# Tuning an antibody Fv against ribosome-binding factor A

The antibody variable fragment (Fv) studied here covered a mixed surface on bacterial ribosome-binding factor A. One part was a helix near the N-terminus, where acidic side chains alternated with nonpolar ones. The other was an adjacent strand and its neighboring loops. All structures and outcomes below were computed, not measured, so the predicted effects on binding may be mistaken.

Target sequence: MDYNRSDRVGDLLLELVSQLLMKEVSDPRIGAITLTGAEVSKDLRHAKIYFSILEGSEKKTQVASGLKSATGFIRGRVAKDLKLRFVPTIEFIYDETEDRARRIEDLLKQADVKKTT

Starting design: VH: QVQLLQGGAGLLKPSETLSLTCAVYGGSVDDHRWSWIRQPPGKGLEWIGEIFLSRSTNYNPSLESRISISVDTSKNQVFLRVRFVTAADTAVYFCSGFRYRGSRGGLEHIWGQGTMVTVSS VL: DIVMTQSPLSLPVTPGEPASISCRSSQSLVPKYVNLYLVWYLQKPGQAPHLLIYLVSRRASGVPGRFSGSGSGTDFTLKISRVEVEDVGVYYCMQGSNFPRTFGQGTKLEIK

Backbone model:
Amino acid sequence: MDYNRSDRVGDLLLELVSQLLMKEVSDPRIGAITLTGAEVSKDLRHAKIYFSILEGSEKKTQVASGLKSATGFIRGRVAKDLKLRFVPTIEFIYDETEDRARRIEDLLKQADVKKTT
Amino acid sequence: QVQLLQGGAGLLKPSETLSLTCAVYGGSVDDHRWSWIRQPPGKGLEWIGEIFLSRSTNYNPSLESRISISVDTSKNQVFLRVRFVTAADTAVYFCSGFRYRGSRGGLEHIWGQGTMVTVSS
Amino acid sequence: DIVMTQSPLSLPVTPGEPASISCRSSQSLVPKYVNLYLVWYLQKPGQAPHLLIYLVSRRASGVPGRFSGSGSGTDFTLKISRVEVEDVGVYYCMQGSNFPRTFGQGTKLEIK
């Protein structure tokens, strides 16, 4: 697939938000997260930023709340660097990929333990 | 799809400036975050620095006073300069590009094949 | 700088057997920004490194499912469930959570 303008804006947004979270956001609810991707609408007005939690999914609601409360600050700070006519709205979406992989791994370990007794 | 072709001088004398290029094919240099990494013969990897999509840079503090990384859109190239080289700068130098593809394709991470640089005594 | 320490440095393995490589950081790797965080590379003889694992546990495109990564904090592990002859080379971990980015010393995997 071609790499288009919304893909580039998404990658830039991911870079900027990642740096901002590292340096300027101190909300204790957010903790140790990683940003795994971004989708930007073709009109460049809406962005979904995907995240995962390094410590596991049990803090999902707490992290989501922290990111939601920081969204306005994050949006305002990245506006200076995006150089777009409109700053896209930002929604943080939990990336379920890690949880699904861990669940499968755990089930396989349980099956192995049962077979070795 | 995106491929990297490395170029630049491979044999230098002490105190000269190392200039390396990384030409981008099958894509735009403006779409990636770029890094330079070096590997002395028979040894491990050392991160030199990187240039972000915003074109801000971060350099290894051990080299910061002597290096620069830049992008030239018109040539579709990434550059590394290392001033005042010594024998300790003898290594294979790699350029590497990072690009996120949103939710569609994950992380793209490409490497050049490396340029051997020898600094004579 | 965060020092990354790999163990073992030399890993002879019989094809078909599992392998495990440890990577320890001198500080906890728990930043708020982590695009790469903890990365594993394989450098086959005469080649540039190539990405195996990023974000601790995500396999790069085209990487066989026998490779898996895990860990948190200071302790990280790369596992190969069944080593194949094509897996020979030097494995490096890298931390990408802090500047400067730093690599482990490398683990040379060999067929015995």
């Amino acid at each position: 697939m071609d790499y288009n303008r919304s893909d580039r804006v998404g990658d830039l947004l991911l870079e900027l938000v990642s740096q901002l979270l590292m340096k300027e956001v101190s909300d204790p609810r957010i903790g140790a997260i990683t940003l795994t991707g971004a989708e930007v609408s073709k009109d460049l007005r809406h962005a979904k930023i995907y995240f995962s939690i390094l410590e596991g999914s049990e803090k999902k609601t707490q992290v989501a709340s922290g990111l939601k409360s920081a969204t306005g600050f994050i949006r305002g700070r990245v506006a200076k660097d995006l150089k777009l006519r409109f700053v896209p709205t930002i929604e943080f979406i939990y990336d379920e990929t890690e949880d699904r992989a861990r669940r499968i791994e755990d089930l396989l370990k349980q099956a192995d333990v049962k077979k070795t007794t | 799809q995106v491929q990297l072709l490395q170029g630049g001088a491979g044999l230098l004398k002490p105190s000269e400036t190392l200039s390396l290029t990384c030409a981008v094919y099958g894509g735009s240099v403006d779409d990636h975050r770029w890094s330079w990494i070096r590997q002395p013969p028979g040894k491990g990897l050392e991160w030199i620095g990187e240039i972000f999509l915003s074109r801000s840079t971060n350099y290894n503090p051990s080299l910061e006073s002597r290096i620069s990384i830049s992008v030239d859109t018109s040539k579709n190239q990434v550059f590394l300069r290392v001033r005042f080289v010594t024998a300790a700068d003898t290594a294979v130098y790699f350029c590497s590009g990072f690009r996120y593809r949103g939710s569609r394709g994950g992380l793209e991470h490409i490497w050049g094949q490396g340029t051997m640089v020898t600094v004579s005594s | 700088d965060i020092v990354m320490t790999q163990s073992p440095l030399s890993l002879p393995v019989t094809p078909g057997e599992p392998a495990s490589i440890s990577c320890r950081s001198s500080q906890s790797l728990v930043p708020k920004y982590v695009n790469l965080y903890l990365v594993w590379y394989l450098q086959k003889p005469g080649q540039a490194p190539h990405l195996l694992i990023y974000l601790v546990s995500r396999r790069a495109s085209g990487v066989p499912g026998r490779f898996s990564g895990s860990g948190s904090g200071t302790d990280f592990t790369l596992k190969i469930s069944r080593v194949e002859v094509e897996d020979v080379g030097v494995y490096y971990c890298m931390q990408g959570s802090n500047f400067p980015r730093t690599f482990g010393q490398g683990t040379k995997l060999e067929i015995k």

Residues are numbered sequentially along each chain, not by a standard antibody scheme. Antibody residues are labeled heavy or light, and CDR denotes a binding loop.

At the start, the heavy chain lay along the helix, meeting target Asp7, Arg8, Asp11, Leu12, Leu14 and Glu15. The light chain reached target Ser18 and Met22 farther along, Thr34 and Thr36 on the strand, and the acidic Asp95 and Glu98. Each candidate was made from the working design, the best so far, and compared with it.

## 1. Heavy Gly102Val, light Tyr33Ser and light Ser57Trp

Predicted binding was weaker with these substitutions, which were set aside. In CDR-L1, light Tyr33 had rested against target Ser18 and Met22, whereas serine only brushed the surface. In CDR-L2, light Trp57 replaced a hydrogen bond to target Glu98 with packing against Glu98 and Arg102. Heavy Val102, like the glycine before it, just grazed the strand. The lost aromatic contact and hydrogen bond were both plausible costs.

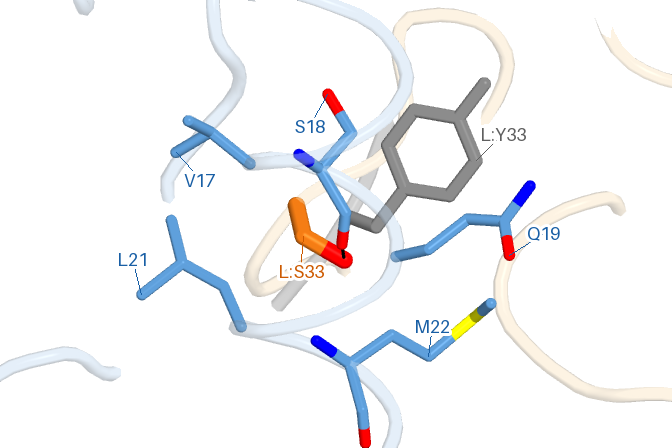
Light Tyr33Ser beside target Ser18, Gln19 and Met22, with the old side chain in gray, the new one in orange and target residues in blue. Only one of the repeated predictions is pictured each time, with dashes for its possible hydrogen bonds; the text goes by what most predictions agree on, which may be fewer bonds.

## 2. Heavy Ser54Arg, heavy Gly105Phe and light Ser97Gly

This candidate was superior by the score and became the working design. Heavy Phe105 gave CDR-H3 a nonpolar contact with target Met1, where glycine had made none. Heavy Arg54 lost the backbone hydrogen bond that serine had made to target Glu15, and light position 97 stayed at the fringe of target Met22.

The Fv also resettled. Heavy Arg33 met target Glu15 and heavy Phe52 reached target Leu12 and Leu16, while some contacts with target Tyr3, Arg8 and Asp11 disappeared. The gain could not be assigned to any single substitution.

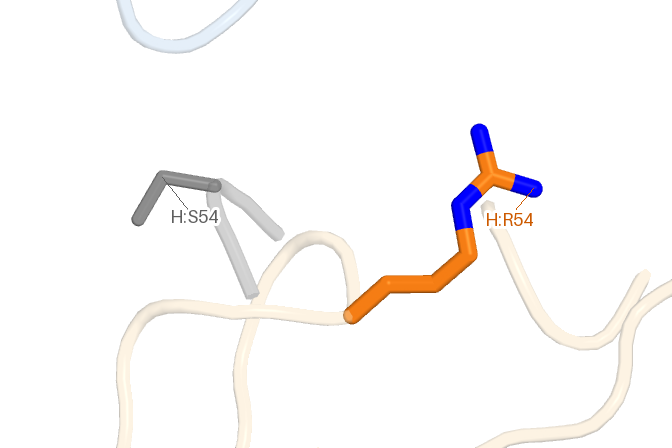
Heavy Ser54Arg, with the old binder laid onto the new pose and no target residue near enough to draw.

## 3. Heavy Phe52Leu

Leucine at this CDR-H2 position strengthened predicted binding and was carried forward. Phenylalanine had spread across target Leu12, Glu15 and Leu16, while leucine touched only Glu15. However, the Fv moved, and heavy Arg33 gained a salt bridge and a hydrogen bond with target Asp11. Heavy Asp31 returned to target Tyr3, although heavy Leu53 left target Asp81 and Leu82.

The smaller side chain probably allowed a better seat on the acidic helix. A substitution can help through what it lets its neighbors do.

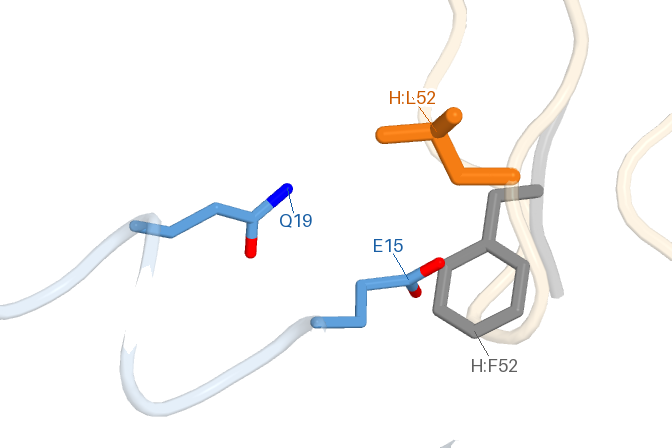
Heavy Phe52Leu near target Glu15 and Gln19, with the old binder laid onto the new pose.

## 4. Heavy Phe98Arg and heavy Gly106Ser

The score favored this pair, and both substitutions joined the working design. Neither CDR-H3 position held a lasting contact with the target, before or after. Between them, though, heavy Gly102 and Ser103 formed hydrogen bonds to target Asp7. Heavy Ser103 gave up target Glu39, and light Tyr33 lost a backbone hydrogen bond to target Ser18.

The effect was presumably indirect, perhaps a change in loop shape that turned hydrogen-bond donors toward the aspartate.

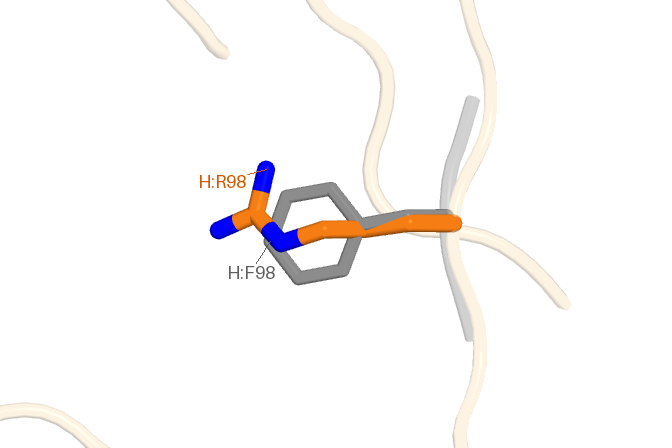
Heavy Phe98Arg, with no target residue close enough to be shown.

## 5. Light Pro31Leu and light Tyr33His

Together, these CDR-L1 substitutions were inferior by the score and were dropped. Light Pro31 had sat against target Thr34 and Leu54, but leucine lay against Met22. Light His33 replaced a glancing tyrosine contact with packing against target Leu21, Val25 and Ile30, plus hydrogen bonds to the nearby target backbone.

As the Fv repositioned, heavy Arg54 lost a salt bridge it had acquired with target Asp81, and light Tyr37 left target Leu54. The new contacts apparently did not repay those they displaced.

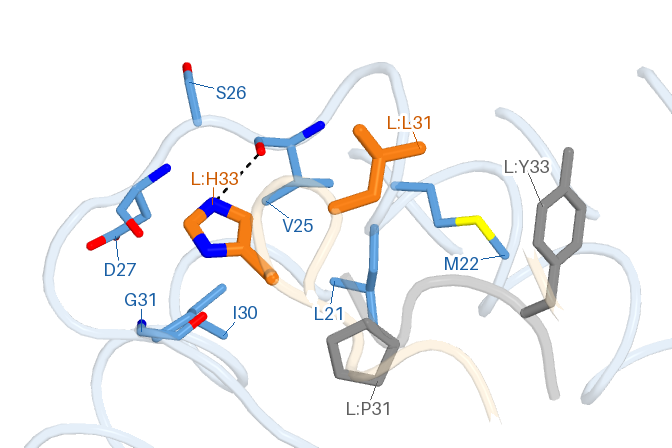
Light Tyr33His and Pro31Leu near target Leu21, Met22, Val25 and Ile30, with the old binder laid onto the new pose.

## 6. Heavy Arg33Ala, heavy Leu52Phe and light Arg58Lys

Weaker predicted binding left the working design unchanged. Alanine at heavy 33, in CDR-H1, could not keep the salt bridges to target Asp11 and Glu15. Heavy Phe52 again spread over the helix, and light Lys58 paired with target Glu98, abandoning arginine's contacts with Thr36, Asp95 and Thr97.

In the altered pose, heavy Glu50 approached target Glu15 and heavy Arg54 approached target Lys83. Lost attraction and new repulsion between like charges may both have contributed.

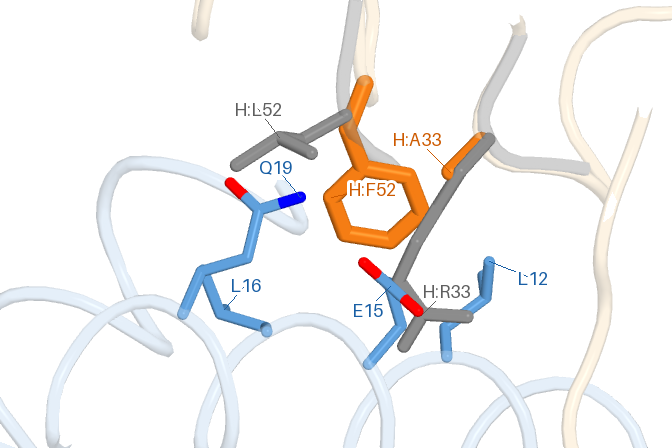
Heavy Leu52Phe and Arg33Ala near target Leu12, Glu15, Leu16 and Gln19, with the old binder laid onto the new pose.

## 7. Heavy Leu52Phe and light Ser57Asn

This candidate was far inferior by the score and was discarded. Light Ser57 had only skimmed target Glu98, and asparagine made no consistent contact. Heavy Phe52 regained target Leu12 and Leu16, but the Fv moved. Heavy Arg33 traded its bonds to target Asp11 for a hydrogen bond to Gln19, and heavy Arg54 again neared target Lys83.

The asparagine's share was unknown, but the result agreed with candidate 3: a ring at heavy 52 seemed to keep heavy Arg33 from target Asp11.

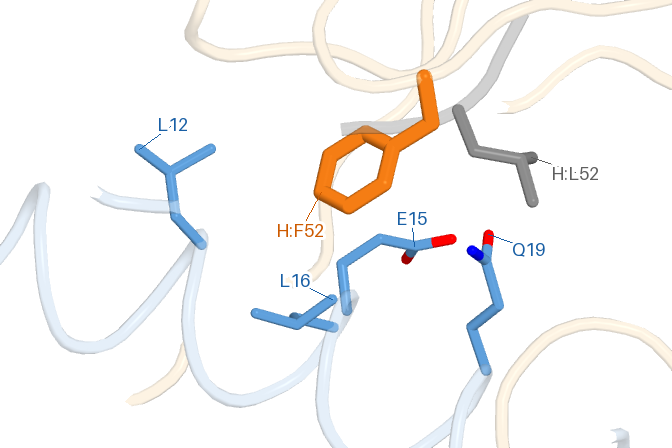
Heavy Leu52Phe against target Leu12, Glu15 and Leu16, with the old binder laid onto the new pose.

## 8. Heavy Leu53Ala and light Pro31Leu

Predicted binding weakened, so neither substitution was kept. In CDR-H2, heavy Leu53 had nestled against target Asp11, Leu12 and Glu15. Alanine retained only the backbone hydrogen bond to Glu15, and heavy Arg33 lost its hydrogen bond to the target Asp11 backbone. Light Leu31 sat more loosely than proline against target Thr34 and Leu54. Both sites lost close packing, a likely explanation.

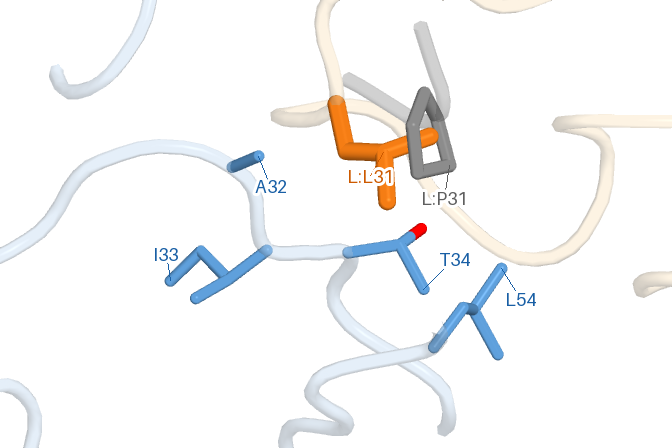
Light Pro31Leu beside target Ile33, Thr34 and Leu54.

## 9. Heavy Tyr100Gly, heavy Phe105Gly and light Tyr33Asn

The score put this candidate below the working design, which stood. Heavy Tyr100 had bridged helix and strand, covering target Leu14, Gly37 and Ala38. Glycine preserved only its backbone hydrogen bond to target Asp11. Heavy Gly105 lost the ring's contact with target Glu39, while light position 33 remained marginal.

Heavy Ser103 also released target Asp7. Replacing the rings with glycines probably both uncovered target surface and loosened CDR-H3.

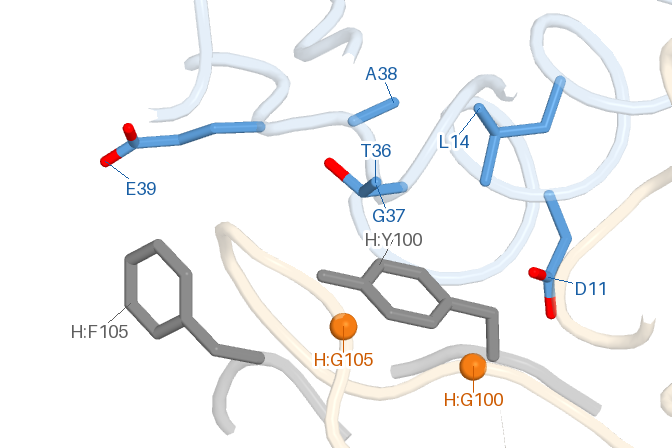
Heavy Tyr100Gly and Phe105Gly near target Asp11, Leu14, Gly37, Ala38 and Glu39.

## 10. Heavy Arg101Ser and light Arg58Pro

Predicted binding was about the same, and the working design was retained. Heavy Ser101 stayed against target Tyr3 and replaced arginine's salt bridge to Asp7 with a hydrogen bond. Light Pro58 lost the contacts with target Thr36, Asp95 and Thr97. New hydrogen bonds, from heavy Tyr100 to target Tyr3 and heavy Arg104 to target Asp2, may have offset these losses.

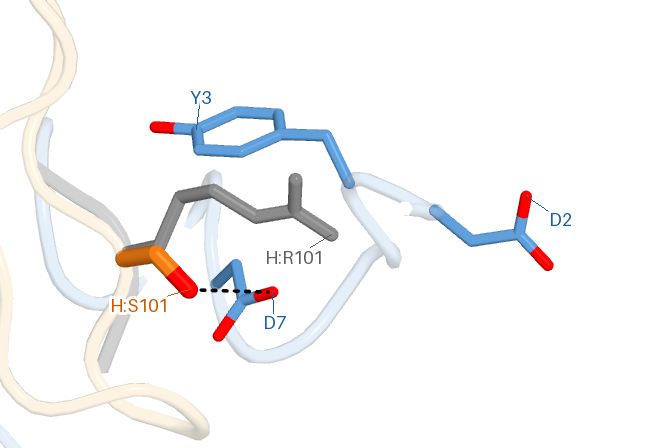
Heavy Arg101Ser beside target Asp2, Tyr3 and Asp7.

## 11. Light Arg58Gly

On its own, this CDR-L2 substitution was inferior by the score and was not adopted. It removed the salt bridge to target Asp95 and the packing against Thr36 and Thr97. Heavy Tyr100 also exchanged target Gly37 and Ala38 for contacts with Tyr3 and Asp11.

Arginine seemed useful here, yet candidate 10 had lost the same light-chain contacts with no net penalty. Proline's rigidity or the accompanying heavy substitution might explain the difference.

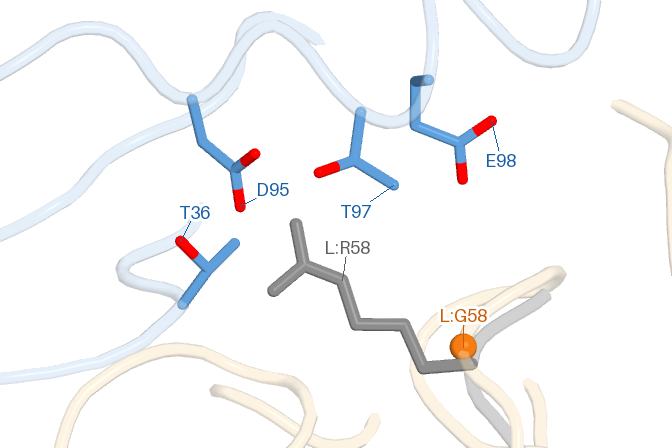
Light Arg58Gly near target Thr36, Asp95, Thr97 and Glu98.

## 12. Light Leu29Ser and light Pro31Lys

The score scarcely distinguished this candidate from the working design, which stayed in place. Light Ser29 lost a faint contact with target Leu54. Light Lys31 left target Thr34 and Leu54 to graze Ala32 and Ile33, and light Lys32 came off target Met22. The contacts did not explain why these losses were tolerated, but proline was evidently not essential at light 31.

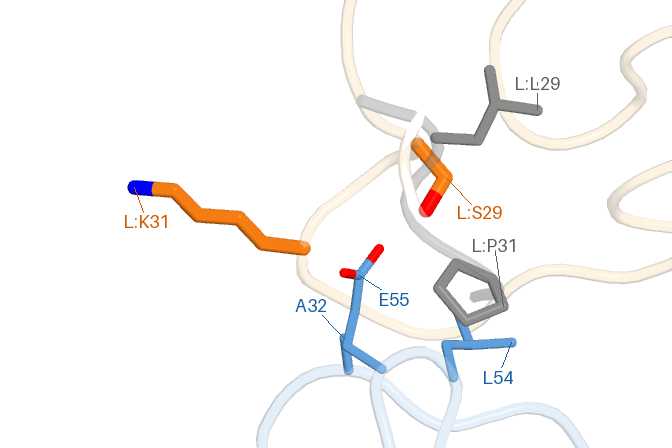
Light Pro31Lys and Leu29Ser near target Ala32, Leu54 and Glu55, with the old binder laid onto the new pose.

## 13. Heavy Tyr100Pro and light Tyr33Trp

With this pair, predicted binding was much weaker, and the candidate was rejected. Light Trp33 made fuller contact with target Ser18 and Met22. Heavy Pro100, however, merely leaned on target Asp11, losing both tyrosine's coverage of Leu14, Gly37 and Ala38 and its backbone hydrogen bond. Heavy Gly102 and Ser103 lost their backbone bonds to target Asp7.

Proline has no backbone NH and restricts loop shape, so a disrupted CDR-H3 was the likelier cause, though it was not tested alone.

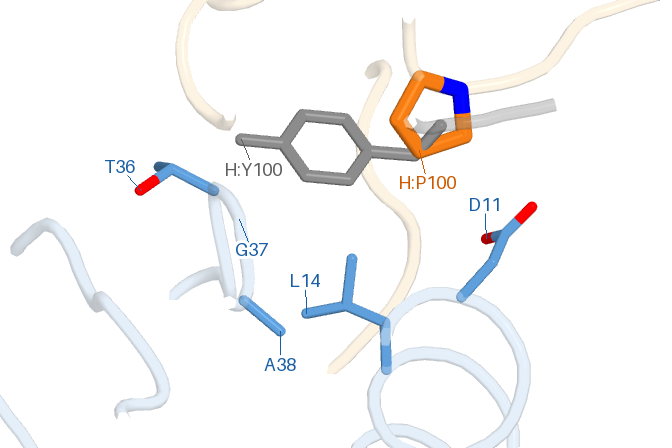
Heavy Tyr100Pro near target Asp11, Leu14, Gly37 and Ala38.

## 14. Heavy Gly102Leu and light Tyr37Gln

This combination proved inferior by the score and was not carried forward. Heavy Leu102 kept the backbone hydrogen bond to target Asp7 and added packing against Gly10 and Ala38. Meanwhile, heavy Tyr100 lost target Gly37 and Ala38, suggesting competition for space. In CDR-L1, light Gln37 only brushed target Leu54, a nonpolar partner probably better suited to tyrosine's ring.

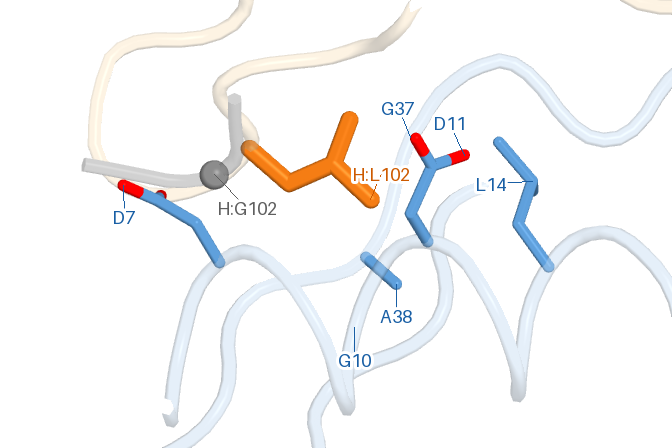
Heavy Gly102Leu near target Asp7, Gly10, Gly37 and Ala38.

## The resulting design

Candidate 4 was the best overall, with far stronger predicted binding than the start and a confidently modelled interface. It carried heavy Phe52Leu, Ser54Arg, Phe98Arg, Gly105Phe and Gly106Ser, plus light Ser97Gly.

Final design: VH: QVQLLQGGAGLLKPSETLSLTCAVYGGSVDDHRWSWIRQPPGKGLEWIGEILLRRSTNYNPSLESRISISVDTSKNQVFLRVRFVTAADTAVYFCSGRRYRGSRFSLEHIWGQGTMVTVSS VL: DIVMTQSPLSLPVTPGEPASISCRSSQSLVPKYVNLYLVWYLQKPGQAPHLLIYLVSRRASGVPGRFSGSGSGTDFTLKISRVEVEDVGVYYCMQGGNFPRTFGQGTKLEIK

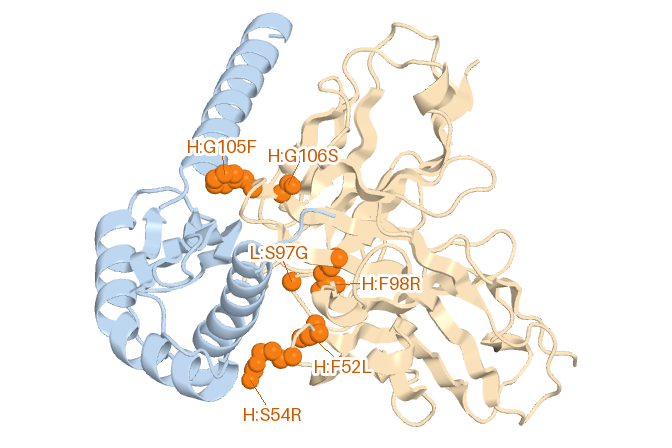
The final complex, with the target in pale blue, the binder in pale orange and side chains that differ from the start as orange spheres.

## What this target wants from a binder

The predictions favored positive charges and hydrogen-bond donors along the acidic helix. Heavy Arg33 paired with target Asp11 and Glu15, while heavy residues 101 to 103 engaged target Asp7. At the edges, heavy Asp31 paired with target Arg8, heavy Arg54 with target Asp81, and light Arg58 with target Asp95.

They also favored nonpolar side chains of fitting size: leucines at heavy 52 and 53 against the helix, and tyrosine at heavy 100 between helix and strand. Rings at heavy 105 and light 37 covered target Glu39 and Leu54. Leucine at heavy 52 and arginine at light 58 were supported by single substitutions, while the other preferences were inferred from combinations and modelled contacts.

The predictions argued against phenylalanine at heavy 52, glycine at light 58 and, less directly, glycine or proline at heavy 100, alanine at heavy 33 or 53, and bulk at heavy 102. Above all, they disfavored added contacts that came at the expense of the heavy chain's hold on target Asp7 and Asp11.